# Minibinder substitutions against a Williamsia methyltransferase

A tryptophan on one of the target's strands lies under a cluster of methionine and leucine side chains from the starting minibinder. The target is a class I SAM-dependent methyltransferase from Williamsia, or possibly one domain of it, and the binder has 67 residues. All structures here are modelled, and every statement about binding is a prediction from the modelled interface, not a measurement.

Target sequence: MTDSPSPTSAPLHAQRDRADSFGSVAVAYDRYRPRYPDDVLDAVAALAGGGRVLDVGAGTGLLAEALVSRGLDVLGVEPDAEMAGVARAKGLTVEEATAESWDPAGRRFALATFANSWHWVDVDVVLPTMREILGRDGHLVLLWHATAPSGPSKDRIDAAYAASEMPGVVGPSATPSISDQLRSASWDLVDHTASSERHLTAEDWLDTAFTFSNHIVLDPVVAERLRADLTEAIGPDGLTVTAYTYWIDAWPA

Starting binder: MIVFILMDLDSQSFFIYEDEEEVEDFEEWLEENGIDVSGIPINDPYIITDTDGNVYLLIRRPLSELN

In silico complex, binder last:
């Protein structure tokens, strides 16, 4: 049997170094990563009912900023000092902590959000804290947002990445689904999706793509060649991009 | 028809497996990697980690909900 426990088989919360890699490029992240759609932001903001919001894993504050612009009082929690620094420079209030180490200090919230961050938390630690701070009437919202080329250039872009390979999988049968995590801890939930298309120039899309952690770590010569190949694959007319948001609204049962 | 969305949670990109052949190929790939497709409920996301440590959100949805 060659199946051994490797770093990739550890629970995601134990892979903290991987989760923290974004700090070295926080300013580019804030500038180029896609913003959440307005219809999603409006729906999420409404759940707060004018109450306080906790944004866990706030990063550079992309979600927190959008909720503040909608009139909400938002506290961010972010372990990476550079990410937190960018958020604070935008006027956001952020406490530097992991979700697991953050001290509620007796505070209560109407809404807690995890935008692209729930998959990193130790659920057994974090769910009890969420129940404590939200009480019976608060909402726990989990969001994931992703984009992908979706038009005529997609196949050429895929070829440039050589991205026909399927990902390998380690241990998912031993991990309950996110809905099962919540329901087994006595949370009710409803899920939502939102999608949209937009047109981008090659430069705008590539500036975004080169903020991804798997691009940031590339040898500069490899990165330069990849960018040139992608520019050629996209062409002068740019590309169509589809954005998907999947989100869960959960509340204590 | 039930389809799959696979979101790469690091790059914030995604793949959709949405025609009959793509879905069958993806189901076979999941099963070859020890994931019981019959155990994945509709509209119930799973976290999947590949052998390189990349993290994904896997969602099964009716095709009608993508359009």
């Amino acid at each position: 049997m060659t199946d051994s426990p490797s770093p990739t088989s550890a629970p995601l919360h134990a892979q903290r170094d991987r989760a923290d890699s974004f700090g070295s490029v926080a300013v580019a992240y804030d500038r180029y990563r896609p913003r959440y759609p307005d219809d999603v932001l409006d729906a999420v903001a409404a759940l707060a009912g004018g109450g306080r919001v906790l944004d866990v894993g706030a990063g550079t504050g992309l979600l927190a900023e959008a909720l503040v612009s909608r009139g909400l009082d938002v506290l961010g929690v972010e372990p990476d000092a550079e990410m937190a620094g960018v958020a604070r420079a935008k006027g956001l209030t952020v406490e530097e902590a992991t979700a697991e180490s953050w001290d509620p200090a007796g505070r209560r919230f109407a809404l807690a959000t995890f935008a692209n961050s729930w998959h990193w938390v130790d659920v057994d630690v974090v769910l009890p804290t969420m129940r404590e701070i939200l009480g019976r009437d608060g909402h726990l919202v989990l969001l994931w947002h992703a984009t992908a080329p979706s038009g005529p250039s997609k196949d050429r872009i895929d070829a440039a990445y050589a991205a026909s390979e399927m990902p390998g999988v380690v241990g998912p049968s031993a991990t309950p689904s996110i809905s099962d995590q919540l329901r087994s801890a006595s949370w009710d939930l409803v899920d939502h999706t939102a999608s949209s298309e937009r047109h981008l120039t090659a430069e705008d899309w590539l500036d975004t793509a080169f903020t991804f952690s798997n691009h940031i770590v590339l040898d500069p010569v490899v990165a330069e060649r990849l960018r040139a190949d992608l520019t050629e694959a996209i062409g002068p007319d740019g590309l169509t991009v589809t954005a998907y948001t999947y989100w869960i609204d959960a509340w204590p049962a | 028809m039930i389809v799959f969305i696979l979101m790469d949670l690091d790059s914030q990109s995604f793949f959709i497996y949405e025609d009959e052949e793509e879905v069958e190929d993806f189901e076979e790939w999941l099963e070859e990697n020890g994931i019981d497709v019959s155990g994945i409920p509709i509209n119930d996301p799973y976290i999947i980690t590949d052998t390189d440590g990349n993290v994904y959100l896997l969602i099964r949805r009716p095709l009608s909900e993508l359009n």

That tryptophan is the target's Trp144, covered by the binder's Met7, Leu9 and Leu57. Nearby, the binder's second strand forms a backbone hydrogen bond with target Thr147, and its third does so with target Ile178 and Val170. Each mutant is built on the running best and compared with it.

## p.Asp52Asn

Binder Asp52 sits in a loop and has no steady contact with the target. With asparagine there, computed binding is essentially unchanged, and the starting design remains the running best. Asn52 finds no partner either, so the charge probably matters little here.

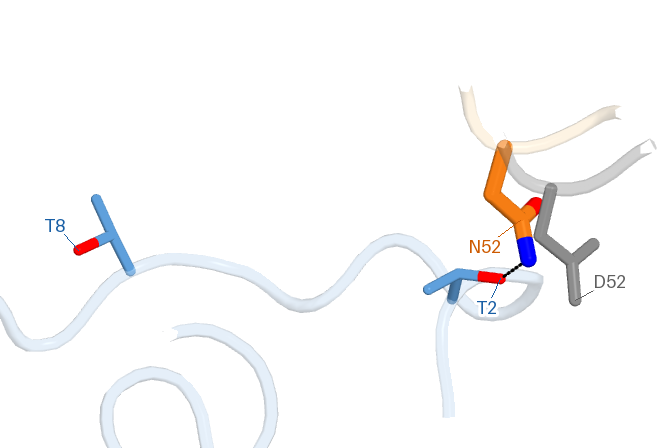
The p.Asp52Asn substitution with target Thr2 and Thr8, showing the old side chain in gray, the new one in orange and target residues in blue. Only one of the repeated predictions is pictured each time, with dashes for its possible hydrogen bonds; the discussion ignores those that don't recur across predictions.

## p.Tyr17Ile, p.Phe26Tyr and p.Asn54Asp

Binder Tyr17, on the second strand, rests against target Met166, which Phe26 grazes from the helix. Asn54, on the fourth strand, has no lasting contact. This mutant is expected to bind about as well as the running best and is set aside.

Ile17 loses contact, while Tyr26 and Asp54 only brush target Val169 and Arg18, respectively. Elsewhere, binder Phe14 gains a backbone hydrogen bond to target Thr147, and the salt bridge from binder Arg61 to target Asp191 disappears. Gains and losses may cancel.

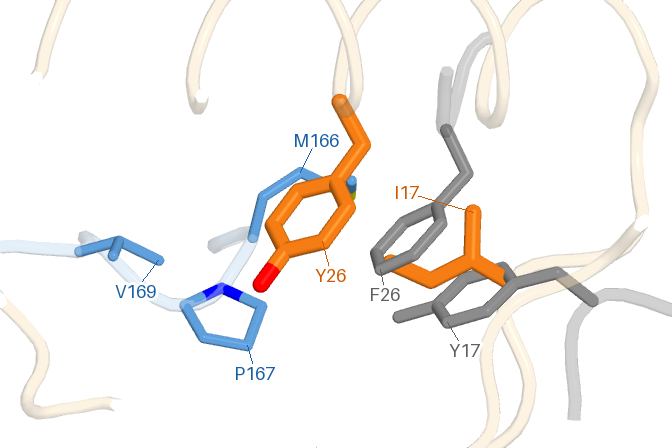
The p.Tyr17Ile and p.Phe26Tyr substitutions with target Met166, Pro167 and Val169.

## p.Asp44Arg, p.Tyr46Asp and p.Leu66Gln

On the binder's third strand, Asp44 hydrogen-bonds to target Ser177 and Ser179, close to the like charge of target Asp180, and Tyr46 lies against that same Ser177. Leu66, in the binder's tail, skims target Ser195 and Tyr244. Computed binding goes down sharply, and the substitutions are dropped.

The mutant cannot be placed on the target with confidence, leaving no contacts to interpret. A bulky arginine and a new carboxylate could disturb the third strand's fit, but no single substitution can be blamed.

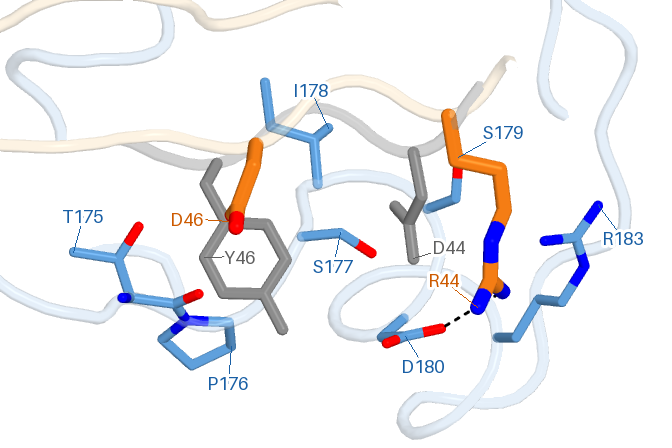
The p.Asp44Arg and p.Tyr46Asp substitutions with target residues Thr175 to Asp180 and Arg183.

## p.Ser13Thr and p.Ile59Leu

Binder Ser13, on the second strand, makes only glancing contact with target Ala146 and Thr147. Ile59, on the fourth, leans on target Tyr246. The mutant is expected to be a stronger binder and becomes the running best.

Thr13 reaches target Phe212, Leu59 keeps the tyrosine contact, and binder Phe14 gains a backbone hydrogen bond to target Thr147. Threonine favors strands and offers a methyl group to the aromatic ring, which may help, although the two substitutions are not tested separately.

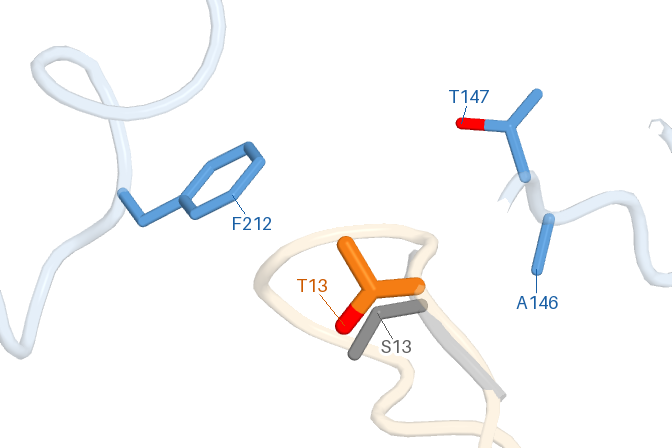
The p.Ser13Thr substitution with target Ala146, Thr147 and Phe212.

## p.Asp50Tyr and p.Gly53Thr

Binder Asp50, on the third strand, lightly touches the target loop from Val169 to Gly171. Gly53, on the fourth, has no steady partner. Computed binding stays about level, so neither substitution is kept.

Tyr50 spreads over target Val169 through Pro172, and Thr53 makes a backbone hydrogen bond with target Arg18. Binder Trp29, however, loses target Val169, so the new ring may be trading one contact for another.

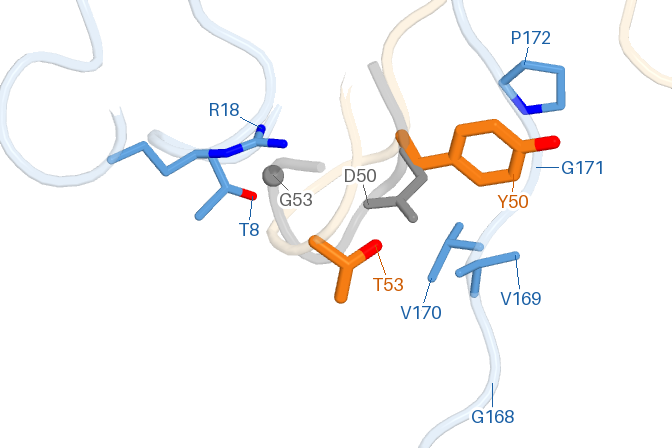
The p.Asp50Tyr and p.Gly53Thr substitutions with target Arg18 and Gly168 to Pro172.

## p.Thr13His and p.Pro45Ile

Binder Thr13 lies against target Phe212. Pro45, on the third strand, shares a backbone hydrogen bond with target Ile178 and nestles among that residue, Tyr246 and Ile248. A weaker binder is expected, and the running best stands.

His13 leaves Phe212 for target Trp205. Ile45 keeps the backbone bond and touches target Trp144, Ile178 and Tyr246, but no longer Ile248. Either the lost phenylalanine contact or a branched side chain crowding position 45 could be responsible.

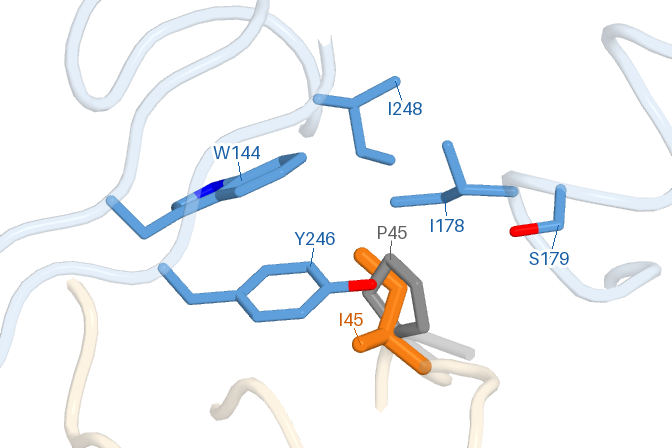
The p.Pro45Ile substitution with target Trp144, Ile178, Tyr246 and Ile248.

## p.Pro45Ala

This substitution acts alone on binder Pro45, whose ring meets target Ile178, Tyr246 and Ile248. Computed binding goes up, and Ala45 is carried forward.

Alanine retains the backbone bond to Ile178 and the contact with Tyr246. Elsewhere, binder Leu57 reaches target Tyr246, Tyr46 reaches target Pro176, and Leu9 gains a backbone hydrogen bond with target Asn116. A small side chain without proline's rigidity plausibly lets the strand settle better, a reading also consistent with the isoleucine mutant.

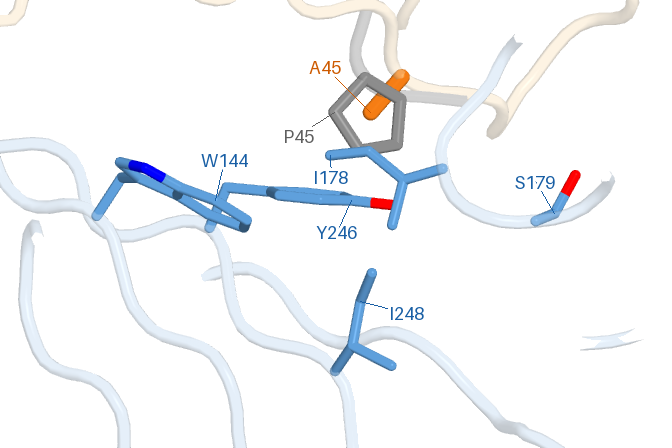
The p.Pro45Ala substitution with target Trp144, Ile178, Tyr246 and Ile248.

## p.Asp52Asn and p.Asn54Thr

Binder Asp52 now grazes target Thr8, Gly168 and Val170, while Asn54 hydrogen-bonds to target Arg18. The pair leaves computed binding much as it was and is not retained. Asn52 just brushes target Gly168, and Thr54 has no steady contact, suggesting that the bond to the arginine is dispensable.

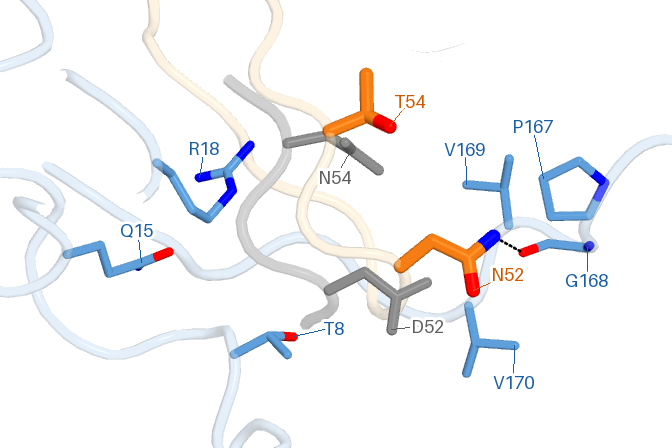
The p.Asp52Asn and p.Asn54Thr substitutions with target Thr8, Arg18, Gly168 and Val170.

## p.Asp44Pro

Binder Asp44 hydrogen-bonds to target Ser177 and Ser179 and sits near target Asp180. The proline mutant is expected to be neither stronger nor weaker, so aspartate stays.

Pro44 makes no lasting contact. Relief from charge repulsion may offset the lost hydrogen bonds. Their loss alone therefore seems an unlikely explanation for the earlier drop with p.Asp44Arg and its companions.

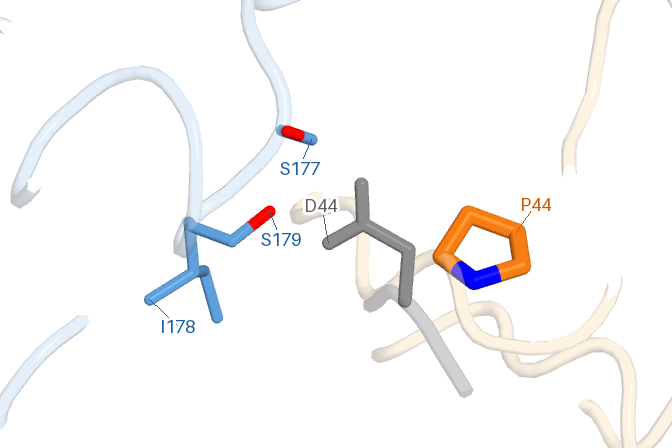
The p.Asp44Pro substitution with target Ser177, Ile178 and Ser179.

## p.Ser11Asp and p.Asp52Asn

Binder Ser11, in the loop before the second strand, rests on target Phe212, and Asp52 skims target Thr8, Gly168 and Val170. Computed binding holds roughly steady, as does the running best.

Asp11 keeps Phe212 and hydrogen-bonds to the side chain and backbone of target Ser213, while Asn52 grazes target Pro167. Binder Asp10 and Phe14 lose their bonds to the backbones of target Ser213 and Thr147, respectively, which may cancel the gain.

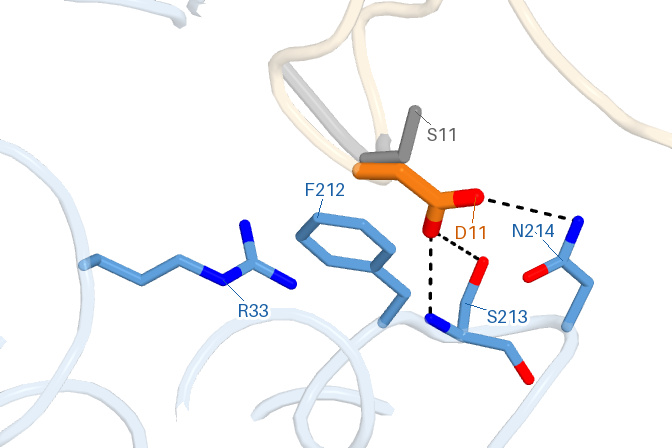
The p.Ser11Asp substitution with target Arg33, Phe212, Ser213 and Asn214.

## p.Ser11Pro and p.Leu66Phe

Binder Ser11 contacts target Phe212, and Leu66 now lies against target Tyr244. Here computed binding goes down, and both substitutions are discarded.

The binder shifts on the target. Pro11 touches target Phe212 and Asn214, and Phe66 stays on Tyr244. Binder Asp10 gains a salt bridge to target Arg33, but the Leu9–Asp10 stretch loses backbone-mediated hydrogen bonds with target Asn116, Arg33 and Ser213. Proline may distort this loop, though the larger residue at 66 could also move the binder.

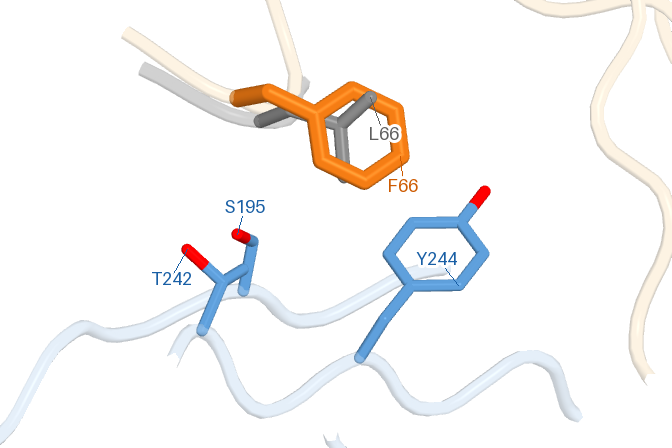
The p.Leu66Phe substitution with target Ser195, Thr242 and Tyr244.

## p.Phe14Gln

On the second strand, binder Phe14 covers target Ala146, Thr147, Ala148, Thr242 and Tyr244, with a backbone hydrogen bond to Thr147. The mutant is expected to be a weaker binder, and phenylalanine remains.

Gln14 preserves the backbone pairing and hydrogen-bonds to the backbone of target Thr242, but no longer lies against Thr242 or Tyr244. A polar bond apparently cannot replace a ring covering this largely nonpolar patch.

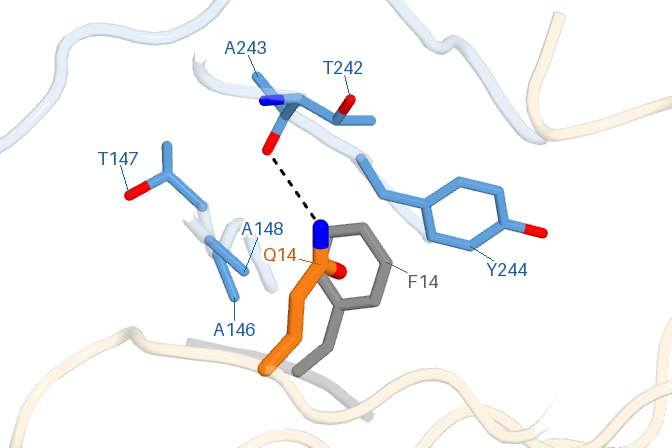
The p.Phe14Gln substitution with target Ala146 to Ala148 and Thr242 to Tyr244.

## p.Tyr46Gln, p.Ile48Leu and p.Asp52Asn

On the binder's third strand, Tyr46 sits against target Pro176 and Ser177, and Ile48 against target Pro172. Asp52 brushes target Thr8, Gly168 and Val170. Computed binding goes up, and all three substitutions enter the running best.

Gln46 hydrogen-bonds to the backbone of target Thr175 and contacts target Ala174 and Ser177. Leu48 also meets Ala174, while Asn52 remains marginal. Binder Leu6 and Tyr17 pick up target Pro7 and Pro5, respectively. An amide suits exposed loop backbone, and p.Asp52Asn alone made little difference earlier, so the gain probably comes from position 46, 48 or both.

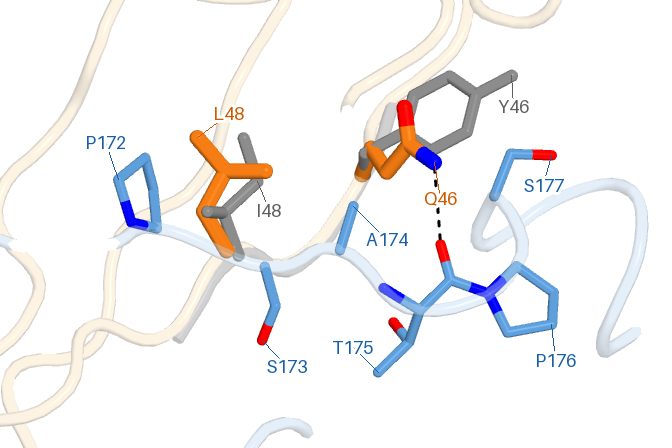
The p.Tyr46Gln and p.Ile48Leu substitutions with target Pro172 to Ser177.

## p.Glu21Phe, p.Asp50Ile and p.Arg61Asn

Binder Glu21, in the helix, touches target Met1, and Asp50 lies on target Val169 and Val170. Arg61, on the fourth strand, forms a salt bridge with target Asp191. This mutant is expected to be a much weaker binder and is rejected.

The binder changes position. Phe21 and Asn61 have no steady contacts, Ile50 meets target Val169 and Pro172, and binder Phe14 loses its backbone bond to target Thr147. The missing salt bridge may contribute, but an earlier mutant lost it without a predicted penalty, so the cause is unresolved.

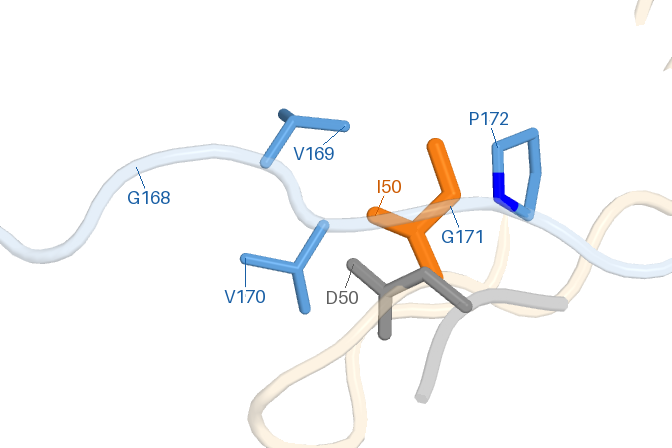
The p.Asp50Ile substitution with target Gly168 to Pro172.

## p.Ser11Asp and p.Gly39Asp

Binder Ser11 still rests on target Phe212, while Gly39 occupies a loop with no steady target contact. Little changes in computed binding, and neither substitution is adopted.

Asp11 again hydrogen-bonds to target Ser213, but binder Asp10 loses its own bonds to that serine. The neighboring aspartates appear to compete for one partner. Asp39 makes no lasting contact.

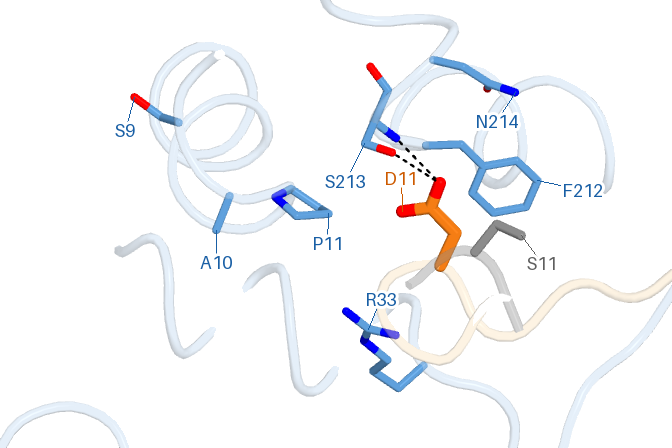
The p.Ser11Asp substitution with target Arg33, Phe212, Ser213 and Asn214.

## The overall best design

The best design carries p.Ser13Thr, p.Pro45Ala, p.Tyr46Gln, p.Ile48Leu, p.Asp52Asn and p.Ile59Leu. It is expected to be a much stronger binder than the starting design, and its interface is modelled with confidence.

Final binder: MIVFILMDLDSQTFFIYEDEEEVEDFEEWLEENGIDVSGIPINDAQILTDTNGNVYLLLRRPLSELN

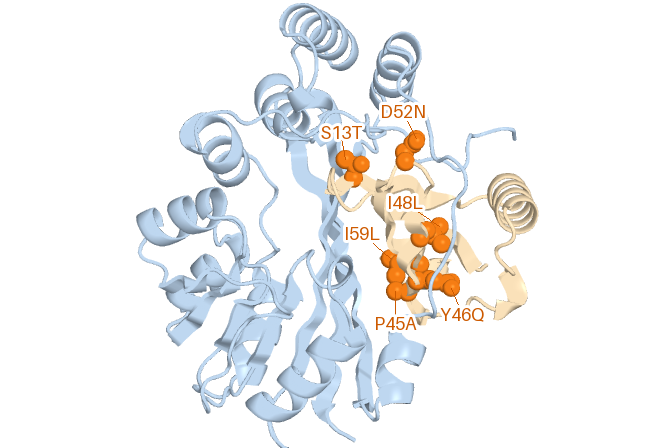
The whole final complex, with the target in pale blue, the binder in pale orange and side chains that differ from the start as orange spheres.

## What this target wants from a binder

The predictions favor backbone pairing supported by nonpolar packing. Binder Gln12 and Phe14 pair with target Thr147, while Ala45, Ile47, Thr49 and Thr51 pair with target Ile178, Thr175, Ser173 and Val170, respectively. Binder Met7, Leu9 and Leu57 cover target Trp144, though none of those three is varied here.

The clearest preferences, each from a lone substitution, are phenylalanine over glutamine at binder position 14, beside target Tyr244, and small alanine over proline at 45, beside target Tyr246. Threonine at 13 with leucine at 59 is favored as a pair, as are glutamine at 46 and leucine at 48, along the target loop around Ala174. Substitutions at 52 and 54, or a second aspartate competing for target Ser213, offer little predicted gain.

The models argue against losing the ring at binder position 14. They also disfavor Arg44 with Asp46 and Gln66, His13 with Ile45, Pro11 with Phe66, and Phe21 with Ile50 and Asn61, although those warnings apply to the combinations. A new contact is worth weighing against any backbone hydrogen bonds that disappear with it.